The target is the BRCT domain of DNA ligase from Vesicomyosocius okutanii subsp. Calyptogena okutanii.

Target sequence: DKRIVFTGKMNCPRNEMKKHAKLVGIKVSTTISTKIDYLVIGSRVGQKKIQNAEKLGVVVMTEADYLSKITM

Starting nanobody, numbered sequentially along the chain: EVQLVESGGGLVQPGGSLTLSCAASGSTSSIGNMAWYRQAPGKKRELVAGIGSDGTTVYMDSVKGRFTISRDNAKNSVYLQMNSLRAEDTAVYYCAALYSSSTPLYFQYWGQGTLVTVSS

Computed backbone of the complex, before any changes:
Amino acid sequence: DKRIVFTGKMNCPRNEMKKHAKLVGIKVSTTISTKIDYLVIGSRVGQKKIQNAEKLGVVVMTEADYLSKITM
Amino acid sequence: EVQLVESGGGLVQPGGSLTLSCAASGSTSSIGNMAWYRQAPGKKRELVAGIGSDGTTVYMDSVKGRFTISRDNAKNSVYLQMNSLRAEDTAVYYCAALYSSSTPLYFQYWGQGTLVTVSS
Repeated sequence: DKRIVFTGKMNCPRNEMKKHAKLVGIKVSTTISTKIDYLVIGSRVGQKKIQNAEKLGVVVMTEADYLSKITM
Repeated sequence: EVQLVESGGGLVQPGGSLTLSCAASGSTSSIGNMAWYRQAPGKKRELVAGIGSDGTTVYMDSVKGRFTISRDNAKNSVYLQMNSLRAEDTAVYYCAALYSSSTPLYFQYWGQGTLVTVSS
């Protein structure tokens, strides 16, 4: 199973993004770790957090990138 | 390959009802989750409701209590019963399907859409 974390300030309601993830078979987590496949960042996310996620092999994308993928 | 075909759209008055159908054909044995999306003029495509292969359903808040999604696995079909329709529900409705392999963040198959118009 794929796992995703949402972090930072978002424009789209978190509940709706979680419903999308559920429908595509992705589990939502609150903690970034080596078990996480995707990190979706909003605004006000520290660069160290992003760099740590990339070091762990996590695919980092913006809220806009995520929404674009799940609608087409 | 999977093809999805929607039907059941049309013109309906506010407060009315419609049932949308989506039939899947082709290599259907591995279809997993299915969903209905809609796109109103000038708006982005948005999720309406989804249903898992296990029957689990998800509804967006704007339609909860008014719309019901269901599926018939034997017919490889998904349905959307739309009740208490409002002008805001006017949109092209699209059926989408996820292939059950270990694949990506998005629905892989989409139909061409069926138009629902809610107008006096």

Every structure and effect described here is computed by prediction rather than measured.

## Mutant 1

The outcome of L98->K + F107->M, both in CDR3, is a predicted loss of binding. Neither the starting design nor the mutant has a reliable pose, so contacts cannot explain the loss. The starting sequence remains the working design.

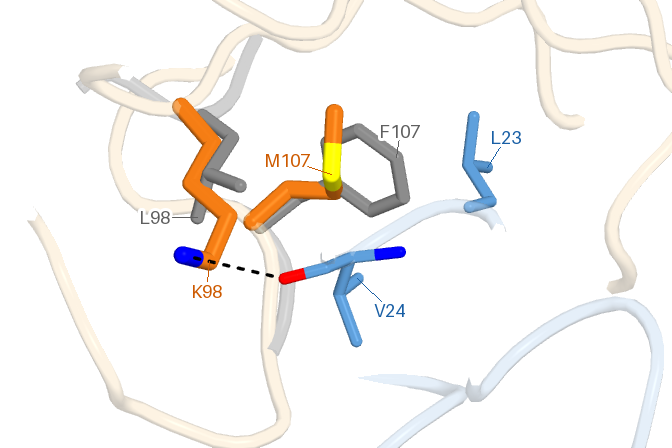
L98->K + F107->M beside target L23 and V24, with old side chains gray, new ones orange and target residues blue. These views use one predicted model apiece and draw its polar contacts as dashes; the description keeps to bonds found in a majority of the models.

## Mutant 2

What Y59->D does, basically, is leave predicted binding as it was. In the mutant, this CDR2 residue hydrogen-bonds to target K19 through its backbone, which requires no particular side chain. The mutation is not kept.

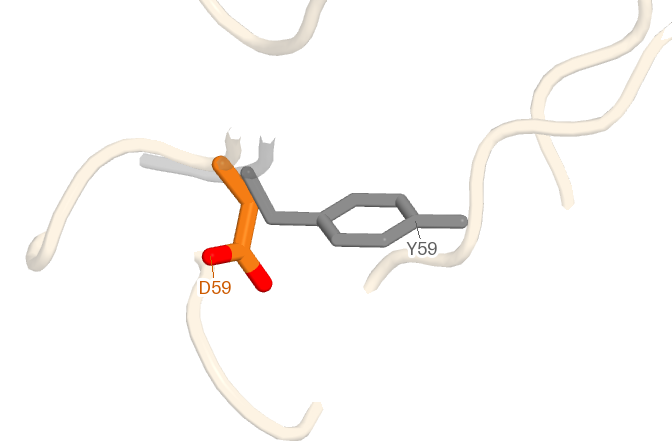
Y59->D, with no target residue near enough to draw.

## Mutant 3

G50->K + L105->I is expected to lower affinity. The pair adds a long, charged side chain to CDR2 and shifts a branch point in CDR3. With no dependable pose before or after, the cause stays open.

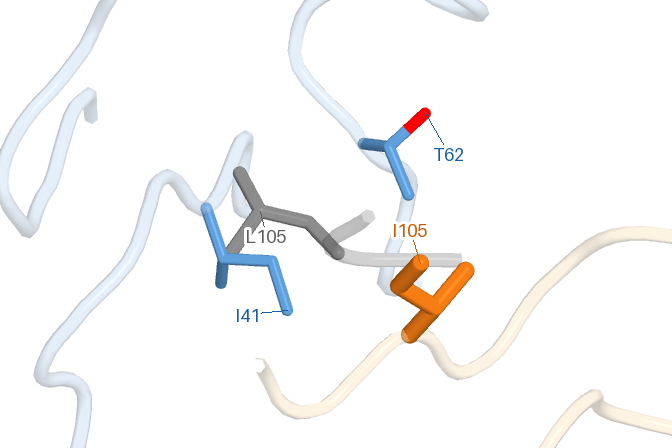
L105->I near target I41 and T62, with the old binder laid onto the new pose.

## Mutant 4

The outcome of L105->K + Y106->M is weaker predicted binding. CDR3 gains a charge and loses an aromatic ring, but again there is no trustworthy pose to interpret. The working design is unchanged.

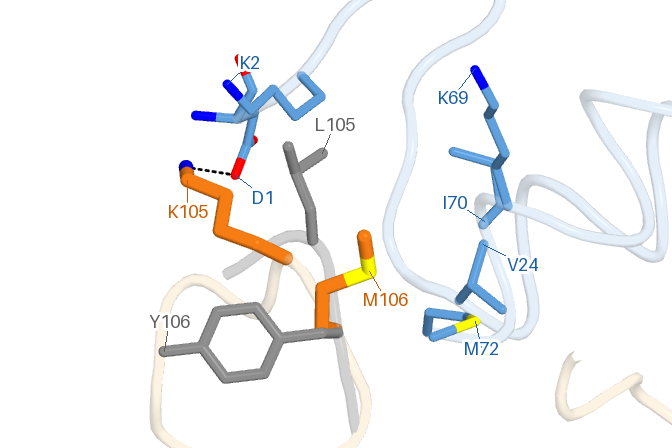
L105->K + Y106->M near target K2, V24, I70 and M72, with the old binder laid onto the new pose.

## Mutant 5

What G52->F + P104->E does is greatly boost predicted binding. The binder now takes a definite pose, with F52 in CDR2 resting against target K22 and L23, while E104 in CDR3 only grazes target V24 and I26. The ring plausibly supplies nonpolar surface that glycine lacks, although removing proline may also reshape CDR3, so the credit belongs to the pair. Both enter the working design.

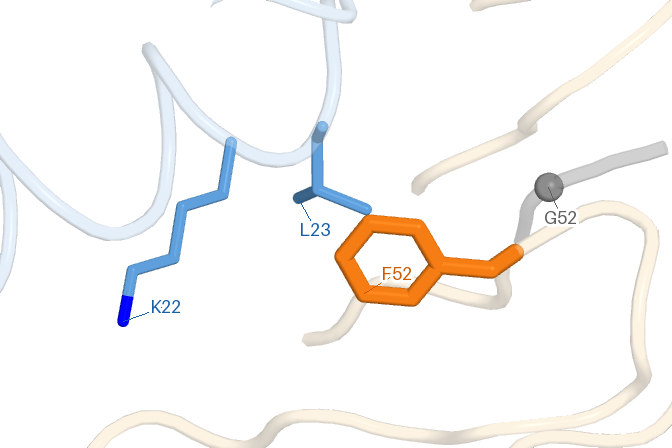
G52->F beside target K22 and L23.

## Mutant 6

F52->D + T103->E is expected to lower affinity sharply. D52 loses the ring's hold on target K22 and L23, and binder N33 stops packing against that leucine. New salt bridges join binder E103 to target K2 and binder D61 to target K19, but charge pairing apparently cannot replace the nonpolar contact. The pair is dropped.

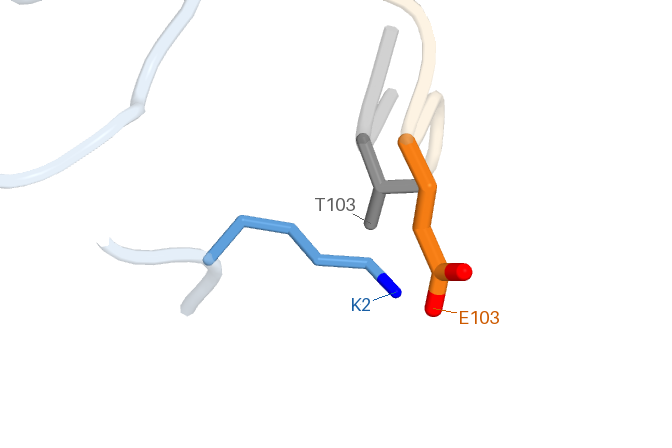
T103->E beside target K2.

## Mutant 7

The outcome of M34->I + F107->L is a predicted loss of binding. Position 34 in CDR1 only brushes target L23 either way, whereas L107 gives up the ring's contacts with target H20, L23 and V24. Binder V58, Y59 and T103 also lose contacts, suggesting a wider shift. Neither mutation is kept.

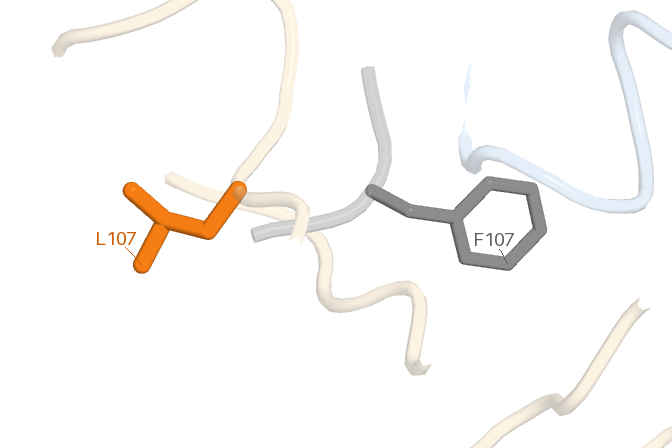
F107->L, with the old binder laid onto the new pose and no target residue close enough to draw.

## Mutant 8

What N33->H + L105->Q does is greatly reduce predicted binding. In the working design, N33 in CDR1 lies against target L23 and hydrogen-bonds to its backbone, while L105 covers target I26, Y38 and M61. The mutant has no reliable pose and is discarded. Histidine may spoil the hydrogen bond, and polar glutamine may suit the nonpolar patch poorly.

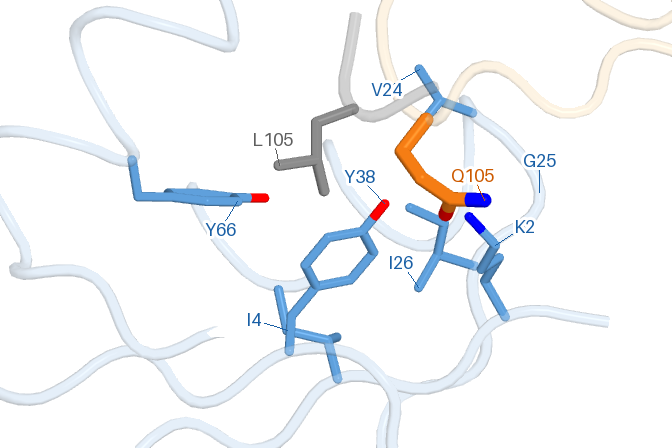
L105->Q laid onto the earlier pose, near target V24, I26, Y38 and Y66.

## Mutant 9

L105->F is expected to lower affinity. The ring retains target I26, Y38 and M61 and also reaches Y66, K69 and I70. Elsewhere, binder M60 gains target K19, but binder N33 and T103 lose their packing against target L23 and K2, respectively. A broader local contact may thus cost fit elsewhere. Leucine stays.

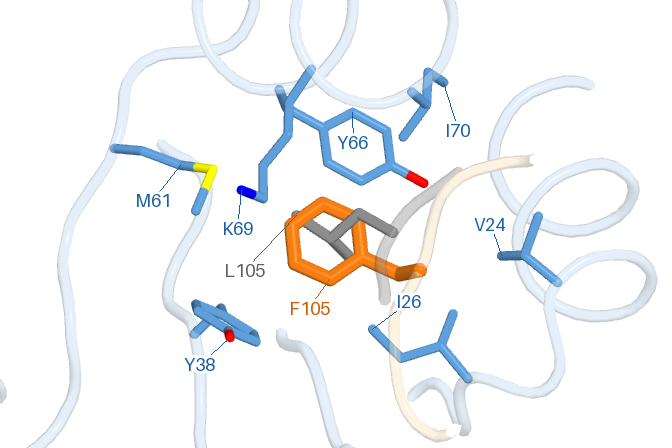
L105->F among target I26, Y38, M61, Y66, K69 and I70.

## Mutant 10

The outcome of L98->N + L105->R is a large predicted loss of binding. Binder L98 normally rests on target V24, and L105 on the patch around target I26. Polar or charged groups are probably costly to bury there. No credible pose remains, and both leucines are retained.

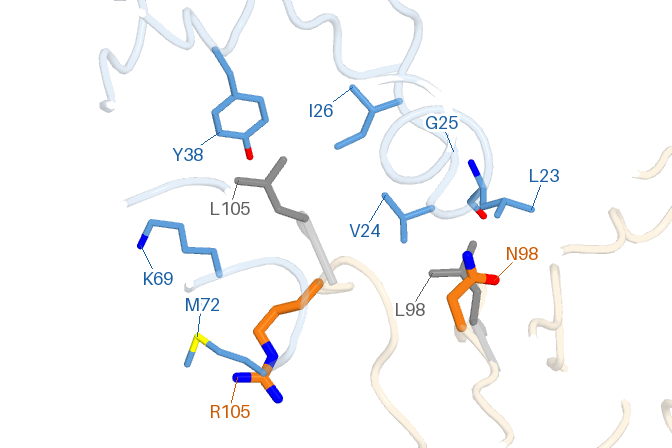
L98->N + L105->R laid onto the earlier pose, near target V24, I26 and Y38.

## Mutant 11

What F107->I does, basically, is boost predicted binding. The ring's contacts with target H20, L23 and V24 give way to a hydrogen bond between the backbones of binder I107 and target I70. Beta-branched isoleucine favors an extended backbone, which may encourage this pairing. Binder M60 and D61 gain contacts with target K19 and E16, respectively, while binder Y59, T103 and L105 lose some of theirs. I107 joins the working design.

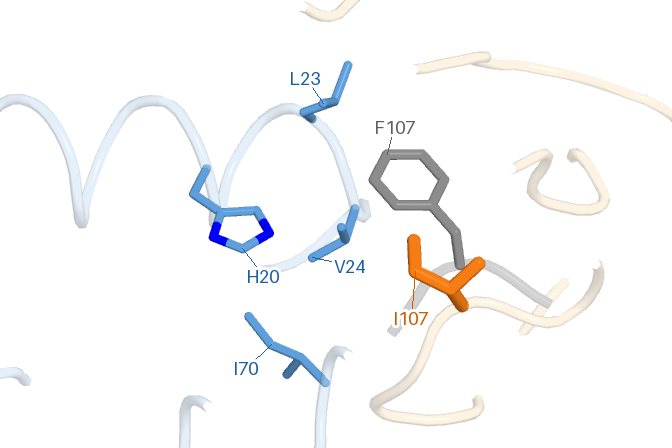
F107->I with target H20, L23, V24 and I70.

## Mutant 12

L98->W + L105->V is expected to lower affinity greatly. The leucines contact target V24 and the patch of I26, Y38, K69 and I70, whereas the mutant cannot be placed reliably. Both replacements are hydrophobic, so shape is a likely cause: tryptophan may crowd its site, or valine may fall short. Neither is kept.

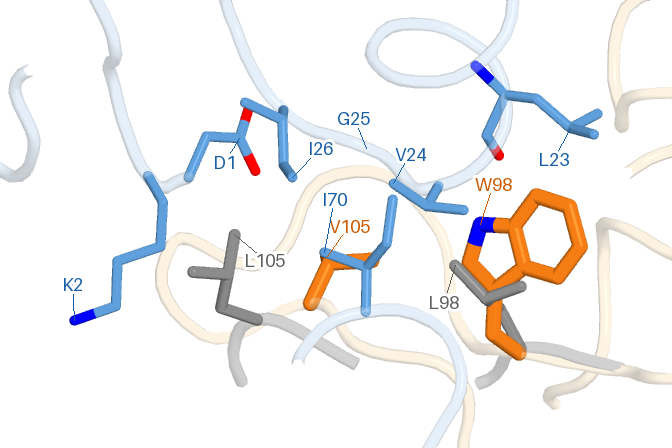
L98->W + L105->V laid onto the earlier pose, near target L23, V24, I26 and I70.

## Mutant 13

The outcome of L105->H + I107->F is weaker predicted binding. H105 touches target K2 and I26 and hydrogen-bonds to the target backbone at V24 and G25, but leaves Y38, K69 and I70. The restored F107 meets target V24 instead of bonding to I70. That reversal alone could explain the decline, and the pair is set aside.

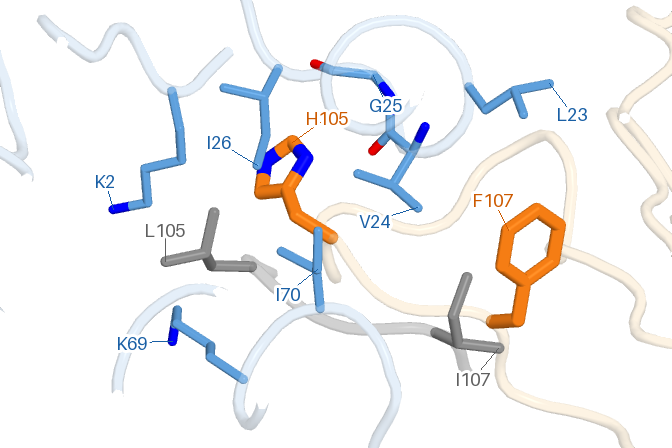
L105->H + I107->F with target K2, V24, G25, I26 and I70.

## Mutant 14

What L98->R + L105->H does is sharply reduce predicted binding. Leucines that cover target V24 and I26 become charged or polar, and the pose becomes uncertain. Lost hydrophobic contact is a reasonable inference, though the two effects cannot be separated. The working design stands.

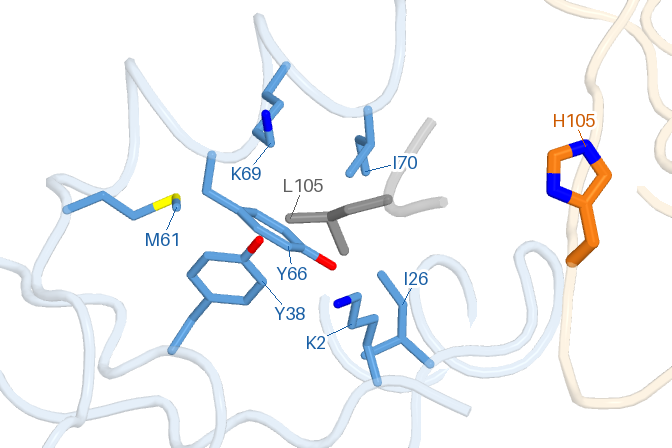
L105->H laid onto the earlier pose, near target I26, Y38, K69 and I70.

## Mutant 15

I51->Y is expected to lower affinity greatly. This CDR2 isoleucine hardly reaches target L23, so direct contacts do not explain why the mutant lacks a reliable pose. Tyrosine might disturb the structure supporting binder F52. Isoleucine stays.

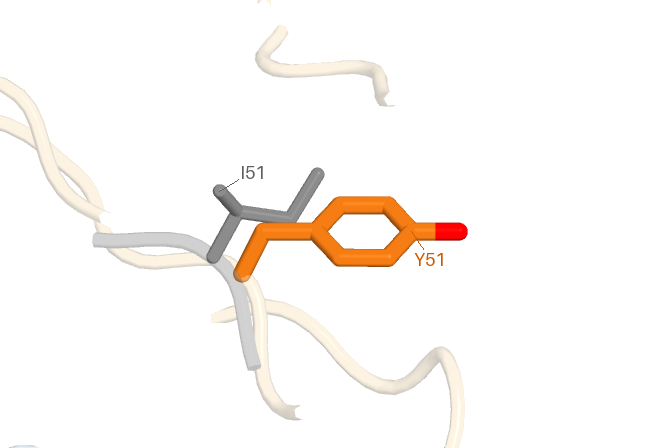
I51->Y, with no target residue within drawing distance.

## Mutant 16

The outcome of M34->W + F52->Y is a large predicted loss of binding. Y52 still lies against target K22 and L23 and adds hydrogen bonds to the target backbone at K19 and L23, while W34 remains peripheral. Binder M60 loses target K19, and binder Y106 gains target M72. These contacts do not account for so large a loss. Both mutations are dropped.

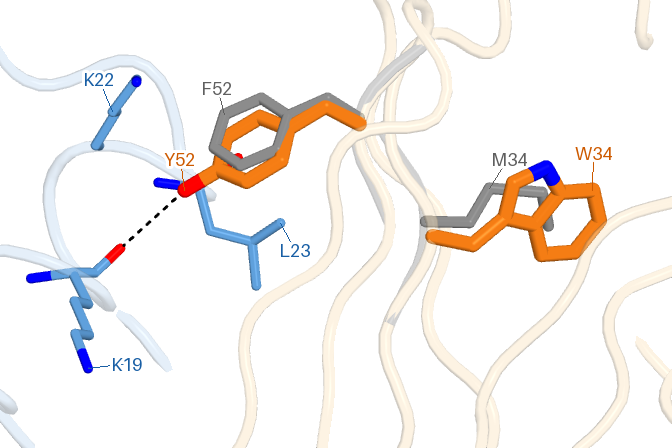
M34->W + F52->Y with target K19, K22 and L23.

## Mutant 17

What A35->L + L105->W does is leave predicted binding about as it was. L35 in CDR1 makes fuller contact with target L23, and W105 adds target K2, M61 and Y66 while leaving I70. Binder W110 loses its hydrogen bond to the backbone of target M72. Gains and losses may cancel, and the pair is not adopted.

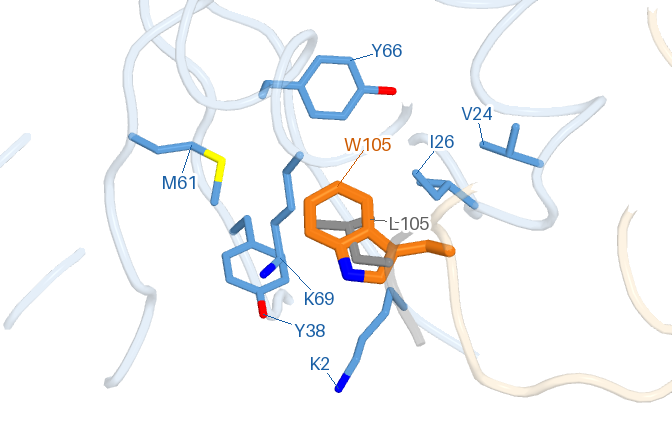
L105->W among target K2, I26, Y38, M61, Y66 and K69.

## Mutant 18

M34->E + L105->M is expected to raise affinity. M105 keeps target I26, Y38 and K69, leaves I70, and adds K2 and Y66. Flexible methionine may follow this surface well. E34 only skims target L23, as M34 does, but an indirect contribution cannot be excluded. Both enter the working design.

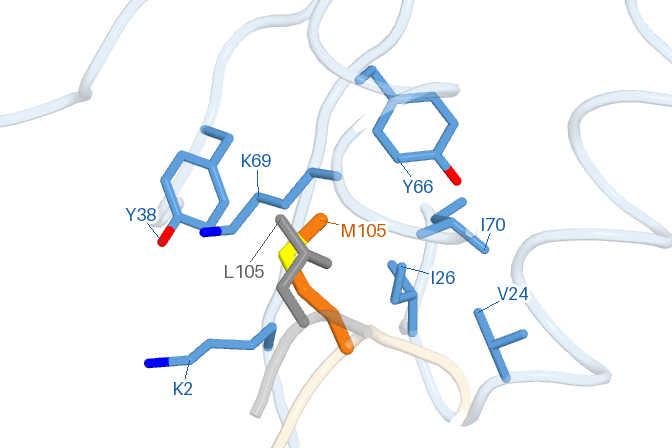
L105->M among target K2, I26, Y38, Y66 and K69.

## Mutant 19

The outcome of N33->Y is a large predicted loss of binding. Asparagine fits against target L23 and hydrogen-bonds to its backbone, whereas the mutant has no dependable pose. A bulky ring probably cannot reproduce that geometry, consistent with the histidine in mutant 8. N33 stays.

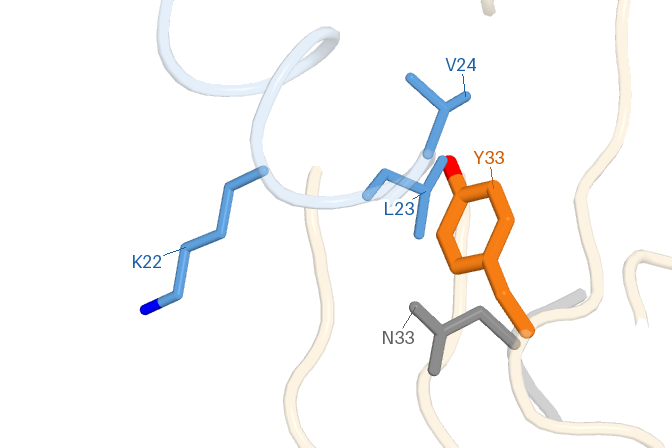
N33->Y laid onto the earlier pose, near target K22, L23 and V24.

## What the target asks of a binder

The best design is mutant 18, which carries M34->E + G52->F + P104->E + L105->M + F107->I. It is predicted to bind far better than the start, with moderate confidence in the modelled interface.

Final sequence: EVQLVESGGGLVQPGGSLTLSCAASGSTSSIGNEAWYRQAPGKKRELVAGIFSDGTTVYMDSVKGRFTISRDNAKNSVYLQMNSLRAEDTAVYYCAALYSSSTEMYIQYWGQGTLVTVSS

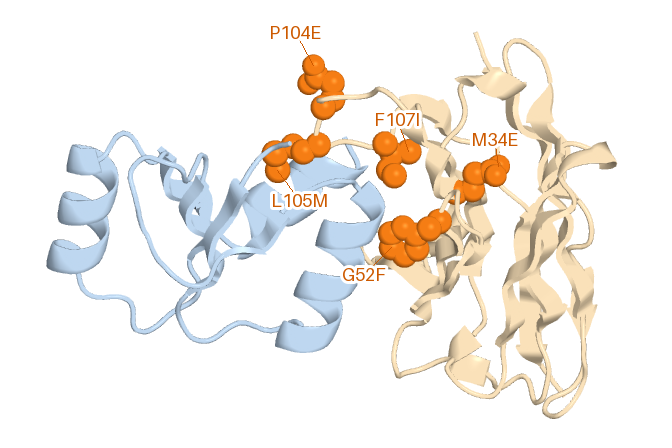
The final complex, with the target pale blue, the binder pale orange and side chains that differ from the start as orange spheres.

The predictions favor close, largely nonpolar coverage of the target helix bearing H20, K22, L23 and V24. The binder supplies phenylalanine at 52, leucine at 98 and a compact, hydrogen-bonding asparagine at 33, supported by framework Y37 and L47. Binder residues 59 to 61 extend the interface to target E16 and K19, although binder D61 and K64 sit near like charges there.

In CDR3, the predictions favor a flexible hydrophobic side chain at 105 against target I26, Y38 and Y66, and isoleucine at 107, whose backbone pairs with target I70. Binder Y106 and W110 cover the target's final residues. E34 and E104 make little contact, and their individual value is unknown.

The predictions argue against tyrosine at binder positions 33 and 51, and against phenylalanine at 105. Paired mutations also caution against replacing F52 or L98, or making 105 polar or charged. Extra salt bridges, hydrogen bonds or bulk are no guarantee of better predicted binding, particularly when packing around target L23 is lost.